# Tuning an antibody Fv against the putative gamma-glutamylcyclotransferase VC_2546

An isoleucine projects from a helix of VC_2546, a putative gamma-glutamylcyclotransferase, offering a hydrophobic foothold among acidic neighbours. The starting antibody Fv reached it with loops from both VH and VL. All structures and changes in binding described here were computed, not measured.

Target sequence: MQHLVFVYGTLRHGESNHTYLQHSQLLGQFETKPEYALYDLGAYPGLVEGHQSVHGEVYLVDEHTLAQLDILEDVPVEYRRDTIETPFGTAWIYIYQETHRLHSLIDSGDWCQRV

Starting design: VH: QVQLVQSGAEVKKPGSSVKVSCKASGGTISYSAISWVRQAPGQGLEWMGWIVRYSGVTNYAQKFQGRVIITADESSNTAYMELNSLKSEDTAVYYCAKIGGERDEDEDGRRTFYIDIWGQGTMVTVSS VL: DIVLTQTPLSLPVSLGDQASISCRSSQSLLESDGNTHLHWYLQKPGQSPKLLIYKVSNRASGVPDRFSGSGSGTDFTLKISRVEAEDLGVYFCSQITISLIITFGAGTKLELK

Folding the sequences together gives this model.
């Protein structure tokens, strides 16, 4: 069974956790509607509901890859999976749940432009 | 703190099946995956497989493919390992184990995986 | 598949001795991130294994500083600077891939002469 996943942080191409997706097909880049807020947690981002458009990438992944992402994201404790509509179809998105850690907004809405 | 409490010892005949339970206690489920590892008397540790609790996705070591079934029940915080077509060489202590690890901020948001919590073990003896 | 080979399989010691245990991998454990995901567990008699060292050289919580890990690539070593009675048991090296495939060494039994 295959899934679509929208990634916005360390899983993106060129980022530290991208190796989880090295055998997955990139379908394209996508900027969300202004319905989110992207925060800098230091080494990785957290995304919640808000008023920003967030930059990311959509990958086609198999069930084993999705399971590995869930473990990386410590689902359902640190993150939860939700859905987002993309031009490529309905995709999974990881929503951050430890909201007490959210202090530094990434103004650009783009983890790769966080400075 | 999460603890893994396993079902009691079992004595089985060759050709039968065993199902070992592993209940997480001490709070809300706080981990994504459970692994099963066995140890024959006087021997080392042998990985059998894992389950991701959220999705129910499993991965089995090649040696056990076709004989092992790992399941999870979210409502009871319990994972199960069933081993079928038992042989005398399946006599072992069976452990459930939590795969864990902290997400290290100095590691660019990567996670180091290791087994951080082991169940107490369940002795399964297969004898005629 | 990764194979971990431990030597020696049995290590007789006197209390107060220095001990050294080797773990050799059939292929490099260095990941593209520059880290090496090799871990050590101690199984004391009659107990479940417990994490001792993670990522080659990091001591788990509560592990005394007489334990040290080192190595890179394919060759790894666990050292105990001064063996105490509570250190007796079986030591396993282990690795976990990002796909969560787990490999263990055969174990090294640290026991009194």
């Amino acid at each position: 069974m295959q899934h679509l996943v929208f990634v916005y942080g360390t899983l993106r191409h060129g980022e530290s956790n991208h190796t989880y997706l090295q055998h997955s097909q990139l379908l394209g880049q996508f900027e969300t509607k202004p319905e989110y807020a992207l925060y800098d947690l230091g080494a990785y981002p957290g995304l919640v509901e808000g008023h920003q458009s967030v930059h990311g990438e959509v990958y086609l992944v198999d069930e084993h890859t999705l399971a590995q992402l869930d473990i990386l994201e410590d689902v359902p404790v640190e993150y939860r999976r939700d859905t987002i509509e993309t031009p490529f179809g309905t995709a999974w998105i990881y929503i951050y749940q430890e909201t007490h850690r959210l202090h530094s907004l990434i103004d650009s809405g783009d983890w790769c432009q966080r400075v | 703190q999460v603890q893994l409490v396993q079902s009691g010892a079992e004595v089985k005949k060759p050709g039968s099946s065993v199902k070992v339970s592993c209940k997480a206690s001490g709070g809300t489920i706080s981990y994504s995956a459970i692994s099963w590892v066995r140890q024959a008397p006087g021997q080392g540790l042998e990985w059998m497989g894992w389950i991701v609790r959220y999705s129910g996705v499993t991965n089995y070591a090649q040696k056990f493919q076709g004989r092992v079934i790992i399941t999870a029940d979210e409502s009871s915080n319990t994972a199960y390992m069933e081993l079928n077509s038992l042989k005398s060489e399946d006599t072992a202590v069976y452990y459930c184990a939590k795969i864990g690890g902290e997400r290290d901020e100095d590691e660019d948001g990567r996670r180091t995986f290791y087994i951080d919590i082991w169940g107490q073990g369940t002795m399964v003896t297969v004898s005629s | 598949d990764i194979v971990l080979t431990q030597t020696p399989l049995s290590l007789p010691v006197s209390l107060g001795d220095q001990a050294s245990i080797s773990c050799r991998s059939s292929q490099s454990l260095l990941e593209s991130d520059g880290n090496t995901h090799l871990h050590w567990y101690l199984q004391k008699p009659g107990q479940s294994p417990k994490l001792l060292i993670y990522k080659v050289s990091n001591r788990a919580s509560g592990v005394p500083d007489r334990f040290s890990g080192s190595g890179s690539g394919t060759d790894f070593t666990l050292k105990i600077s001064r063996v105490e009675a509570e250190d007796l048991g079986v030591y396993f090296c282990s690795q976990i891939t990002i796909s969560l495939i787990i490999t263990f060494g055969a174990g090294t039994k640290l026991e009194l002469k």

Numbering is sequential along each chain. Binder residues carry a VH or VL label, and all others belong to the target.

## 1. VL S99D

In the model, VL S99D appeared to boost binding over the starting design. This CDR-L3 position only grazed Gln68, as either serine or aspartate. Elsewhere, VH Ala33 lost its packing against Ile71, as did VH Glu105 against Ala43. The contacts did not explain the gain, but the variant became the current lead.

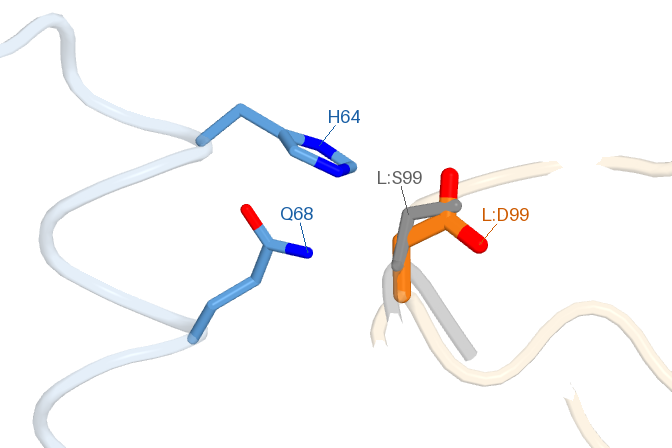
VL S99D is shown with the old side chain in gray, the new one in orange, and target His64 and Gln68 in blue. Each close-up shows one of several predicted models, with close polar atoms joined by dashes; the description keeps to bonds found in a majority of the models.

## 2. VH R103V and VH F113Y

Following VH R103V and VH F113Y, both in CDR-H3, the complex showed greatly impaired predicted binding. VH Arg103 had rested against Tyr44 and Leu72 and formed a salt bridge with Glu73, whereas the short, uncharged valine kept only Tyr44. VH Tyr113 preserved the phenylalanine's contact with Ile71 and added a hydrogen bond to Tyr20. Losing the arginine was the likelier cause, although the substitutions were not separated. Neither was kept.

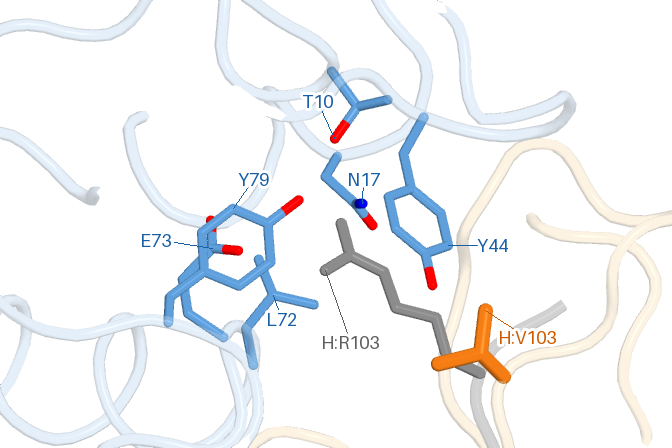
VH R103V is shown with target residues including Tyr44, Leu72 and Glu73.

## 3. VH D106T

The computed verdict on VH D106T was an improved binder. Aspartate and threonine both sat at the fringe of the interface in CDR-H3, just brushing Ala43, so no new contact accounted for the difference. The substitution joined VL S99D in the current lead.

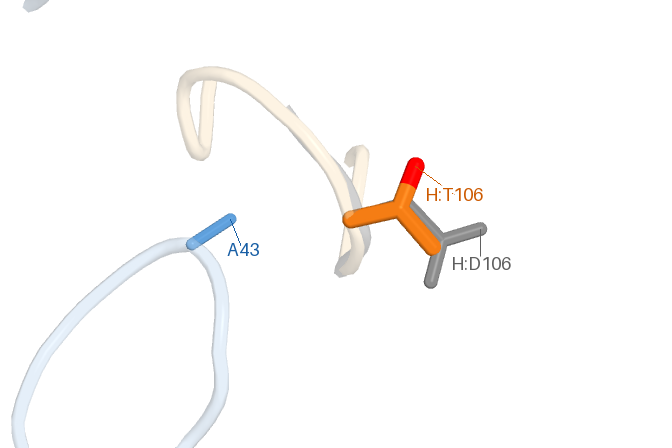
VH D106T is shown beside target Ala43.

## 4. VH V57Y

By prediction, VH V57Y appeared to be neutral. In CDR-H2, the valine lay against helix residues Glu63, His64 and Ala67. Tyrosine covered the same patch and added a hydrogen bond to His64. Such a bond may earn little when it replaces bonds to water. The current lead kept valine.

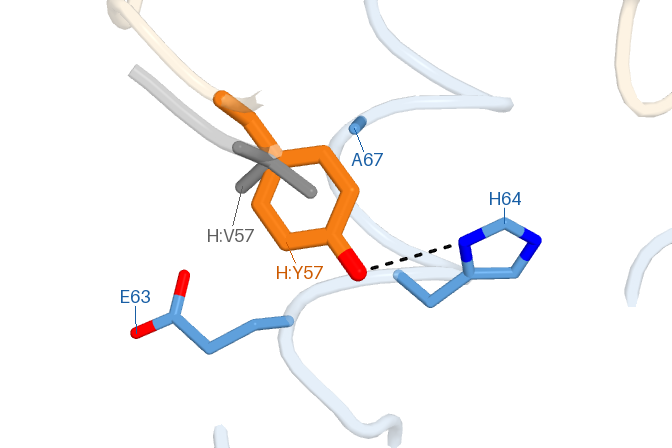
VH V57Y is shown with target Glu63, His64 and Ala67.

## 5. VL S32D

After VL S32D, modelled binding was essentially unchanged. Neither serine nor aspartate made lasting contact with the target from this CDR-L1 position, which probably left the new charge without a partner. The variant was set aside.

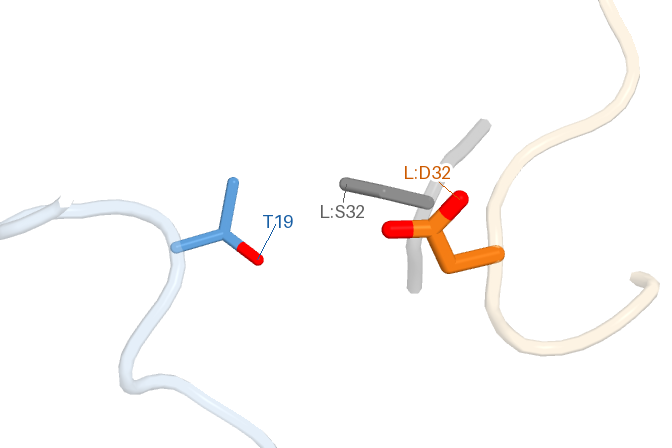
VL S32D is shown with target Thr19.

## 6. VH R111M

For VH R111M, the predicted verdict was a severely impaired binder. The CDR-H3 arginine had packed against Leu72, hydrogen-bonded to its backbone and paired with Glu78. Methionine retained only the packing.

Nearby, VH Arg103 left Leu72 and Glu73 for Glu78, and VH Glu105 lost its backbone hydrogen bond with Ala43. This suggested that the charged tip of VH Arg111 also helped hold the loop in place. The arginine stayed.

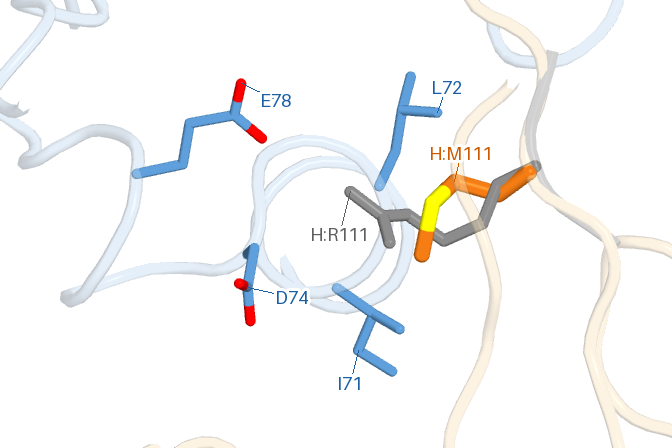
VH R111M is shown with target Ile71, Leu72, Asp74 and Glu78.

## 7. VH Y31S and VH T106H

In the calculations, VH Y31S with VH T106H appeared to be neutral. In CDR-H1, the tyrosine had leaned on Val75 and Pro76. Serine gave up Pro76 but kept Val75 and made hydrogen bonds to the backbones of Asp70 and Val75. VH His106, like threonine, only skimmed Ala43. Polar contacts may have compensated for lost packing, or the substitutions may have offset each other. The current lead was retained.

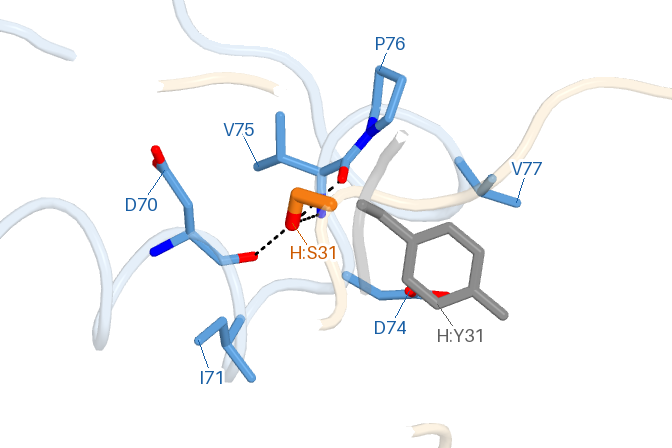
VH Y31S is shown with target residues including Asp70, Val75 and Pro76.

## 8. VH R111L

Following VH R111L, predicted binding fell sharply. The variant could not be placed reliably on the target, so its contacts were unknown. Leucine's side chain can supply neither the hydrogen bond to the Leu72 backbone nor the salt bridge to Glu78. Together with the methionine result, this implied that hydrophobic bulk was not enough here, and the variant was dropped.

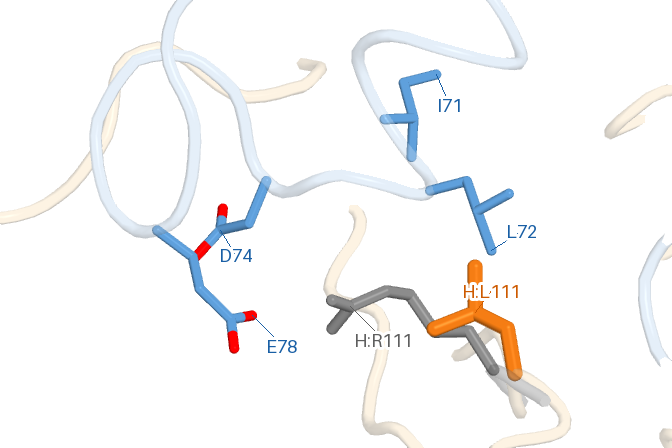
VH R111L is shown with target Ile71, Leu72, Asp74 and Glu78.

## 9. VH T106S

The modelled verdict on VH T106S was an impaired binder. Serine touched Ala43 as lightly as threonine had, and small shifts elsewhere, including VH Val57 leaving Glu63, offered no clear explanation. Since uncharged serine also trailed threonine, removing the original aspartate's charge was probably not the whole reason for the earlier gain. Threonine remained.

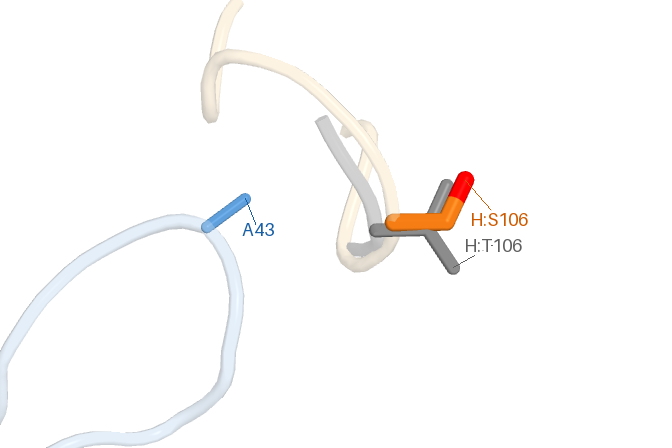
VH T106S is shown beside target Ala43.

## 10. VH G109Q

In the model, VH G109Q appeared to compromise binding badly. The backbone of this CDR-H3 glycine had hydrogen-bonded to Asn17, while the glutamine variant yielded no trustworthy bound structure. Glycine fits tight spaces and adopts backbone angles that other residues resist, and either property could have mattered. The current lead kept it.

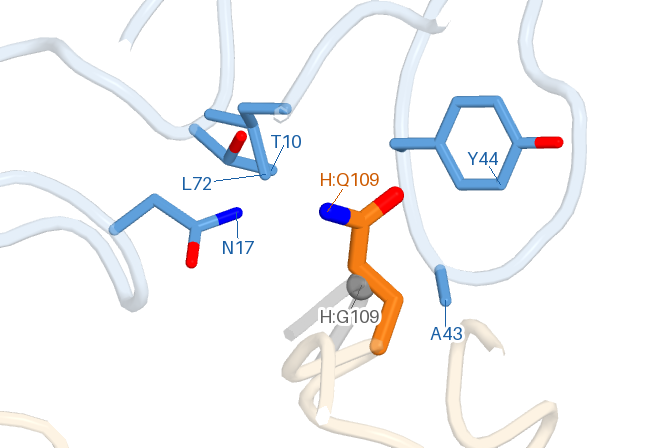
VH G109Q is shown with target residues including Thr10, Asn17 and Tyr44.

## 11. VH R53A and VH S55D

With VH R53A and VH S55D, the complex showed improved predicted binding. Neither CDR-H2 position had engaged the target consistently, and VH Ala53 still did not. VH Asp55, however, settled against Ala67 and formed a salt bridge with Arg81, despite lying near the like-charged Asp70. VH Arg111 also gained a hydrogen bond to the Ile71 backbone.

The new charge pair may have helped, but so may the removal of VH Arg53, since neither change was tried alone. Both entered the current lead.

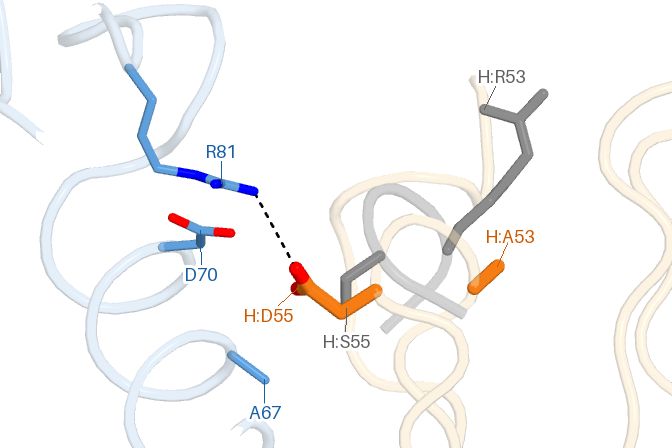
VH S55D and VH R53A are shown with target Ala67, Asp70 and Arg81.

## 12. VH R103Y

For VH R103Y, the computed verdict was a much poorer binder. No dependable arrangement of the complex emerged. A tyrosine ring might pack near Tyr44 and Leu72, but it cannot reproduce the arginine's salt bridge with Glu73. As with the valine variant, the result pointed to a need for a long, positively charged side chain. The substitution was discarded.

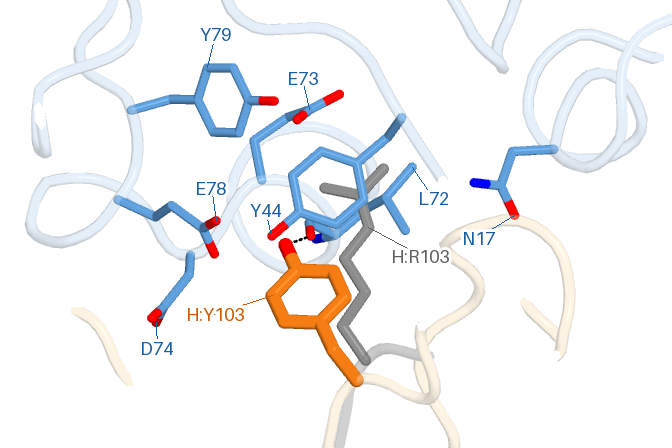
VH R103Y is shown with target residues including Tyr44, Leu72 and Glu73.

## 13. VH Y54F and VH D104L

By prediction, VH Y54F with VH D104L appeared to weaken binding greatly. In CDR-H2, either aromatic ring made only glancing contact with Asp70 and Arg81. In CDR-H3, the aspartate had brushed Ala43 and Tyr44, while leucine reached only Ala43.

Hydrogen bonds from VH Glu105 to the Ala43 backbone and from VH Arg111 to the Ile71 backbone disappeared. CDR-H3 may therefore have shifted, though neither substitution could be blamed individually. Both were left out.

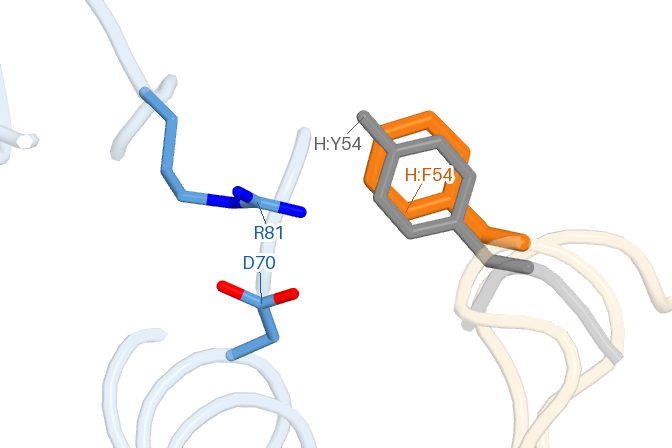
VH Y54F is shown with target Asp70 and Arg81.

## 14. VH S32D and VH E107S

After VH S32D and VH E107S, computed binding stayed about the same. The first position, in CDR-H1, had no persistent target contact with either residue, and the second, in CDR-H3, continued to graze Ala43. VH Asp55 lost its contacts with Ala67 and Arg81 at no evident cost, a further reason not to credit that salt bridge alone for the earlier improvement. The pair was not adopted.

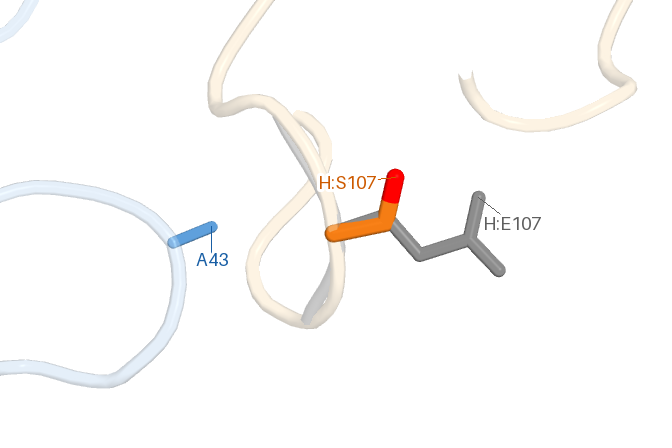
VH E107S is shown beside target Ala43.

## 15. VL D33N

The predicted verdict on VL D33N was an equivalent binder. Neither aspartate nor asparagine held on to the target from this CDR-L1 position, so its charge seemed unimportant. Several VH contacts shifted without net effect, including VH Tyr31 moving from Val75 to Val77. The current lead stood.

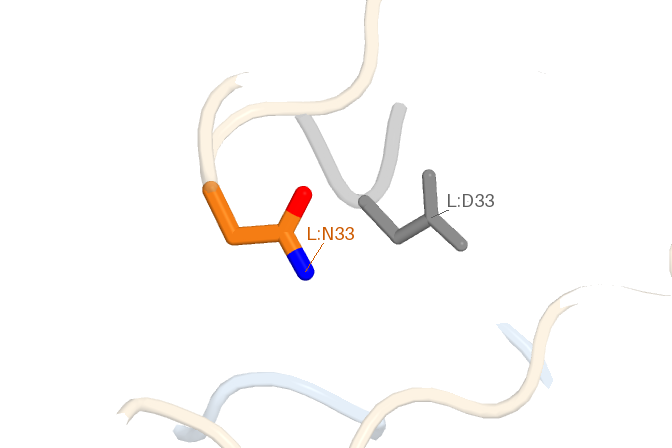
VL D33N is shown with the old binder laid onto the new pose and no target residue close enough to draw.

## The resulting design

The best design was variant 11, carrying VL S99D, VH D106T, VH R53A and VH S55D. It was predicted to bind far better than the starting Fv, and its interface was modelled with confidence.

Final design: VH: QVQLVQSGAEVKKPGSSVKVSCKASGGTISYSAISWVRQAPGQGLEWMGWIVAYDGVTNYAQKFQGRVIITADESSNTAYMELNSLKSEDTAVYYCAKIGGERDETEDGRRTFYIDIWGQGTMVTVSS VL: DIVLTQTPLSLPVSLGDQASISCRSSQSLLESDGNTHLHWYLQKPGQSPKLLIYKVSNRASGVPDRFSGSGSGTDFTLKISRVEAEDLGVYFCSQITIDLIITFGAGTKLELK

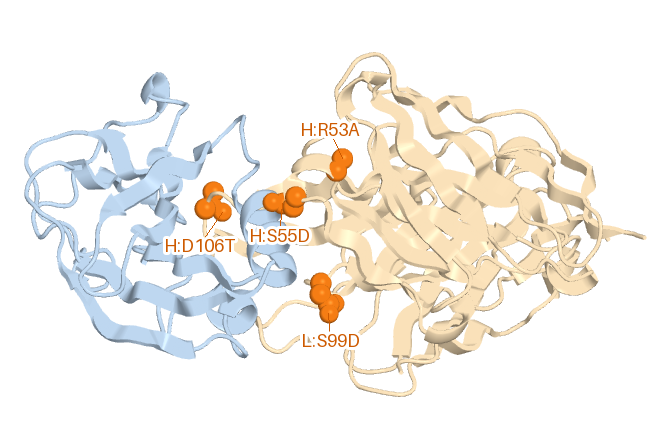
The whole final complex is shown with the target in pale blue, the binder in pale orange, and side chains that differ from the start as orange spheres.

## What this target wants from a binder

Above all, the predictions favored a CDR-H3 with arginine at VH 103 and VH 111 and glycine at VH 109. Arginine seemed to suit this mixed hydrophobic and acidic surface because its stem can pack while its tip makes polar contacts. In the final model, VH Arg103 joined Tyr44, Leu72 and Glu73, and VH Arg111 bonded to the backbones of Ile71 and Leu72. The loop's own backbone engaged Ser16, Asn17 and Ala43, while VH Glu105 paired with Arg101.

Hydrophobic side chains surrounded this core: VH Phe113 on Ile71, VH Tyr31 on Val75 and Pro76, VH Val57 along the helix at His64, and VL Ile98 on Thr19 and Tyr20. At the edges, the predictions favored aspartate at VL 99, threonine at VH 106, and alanine at VH 53 together with aspartate at VH 55.

They argued against hydrophobic replacements for either key arginine, glutamine at VH 109, serine at VH 106, and the combination of VH Y54F with VH D104L. Variants that added hydrogen bonds at VH 31 or VH 57, or altered the charge of CDR-L1, brought no predicted benefit.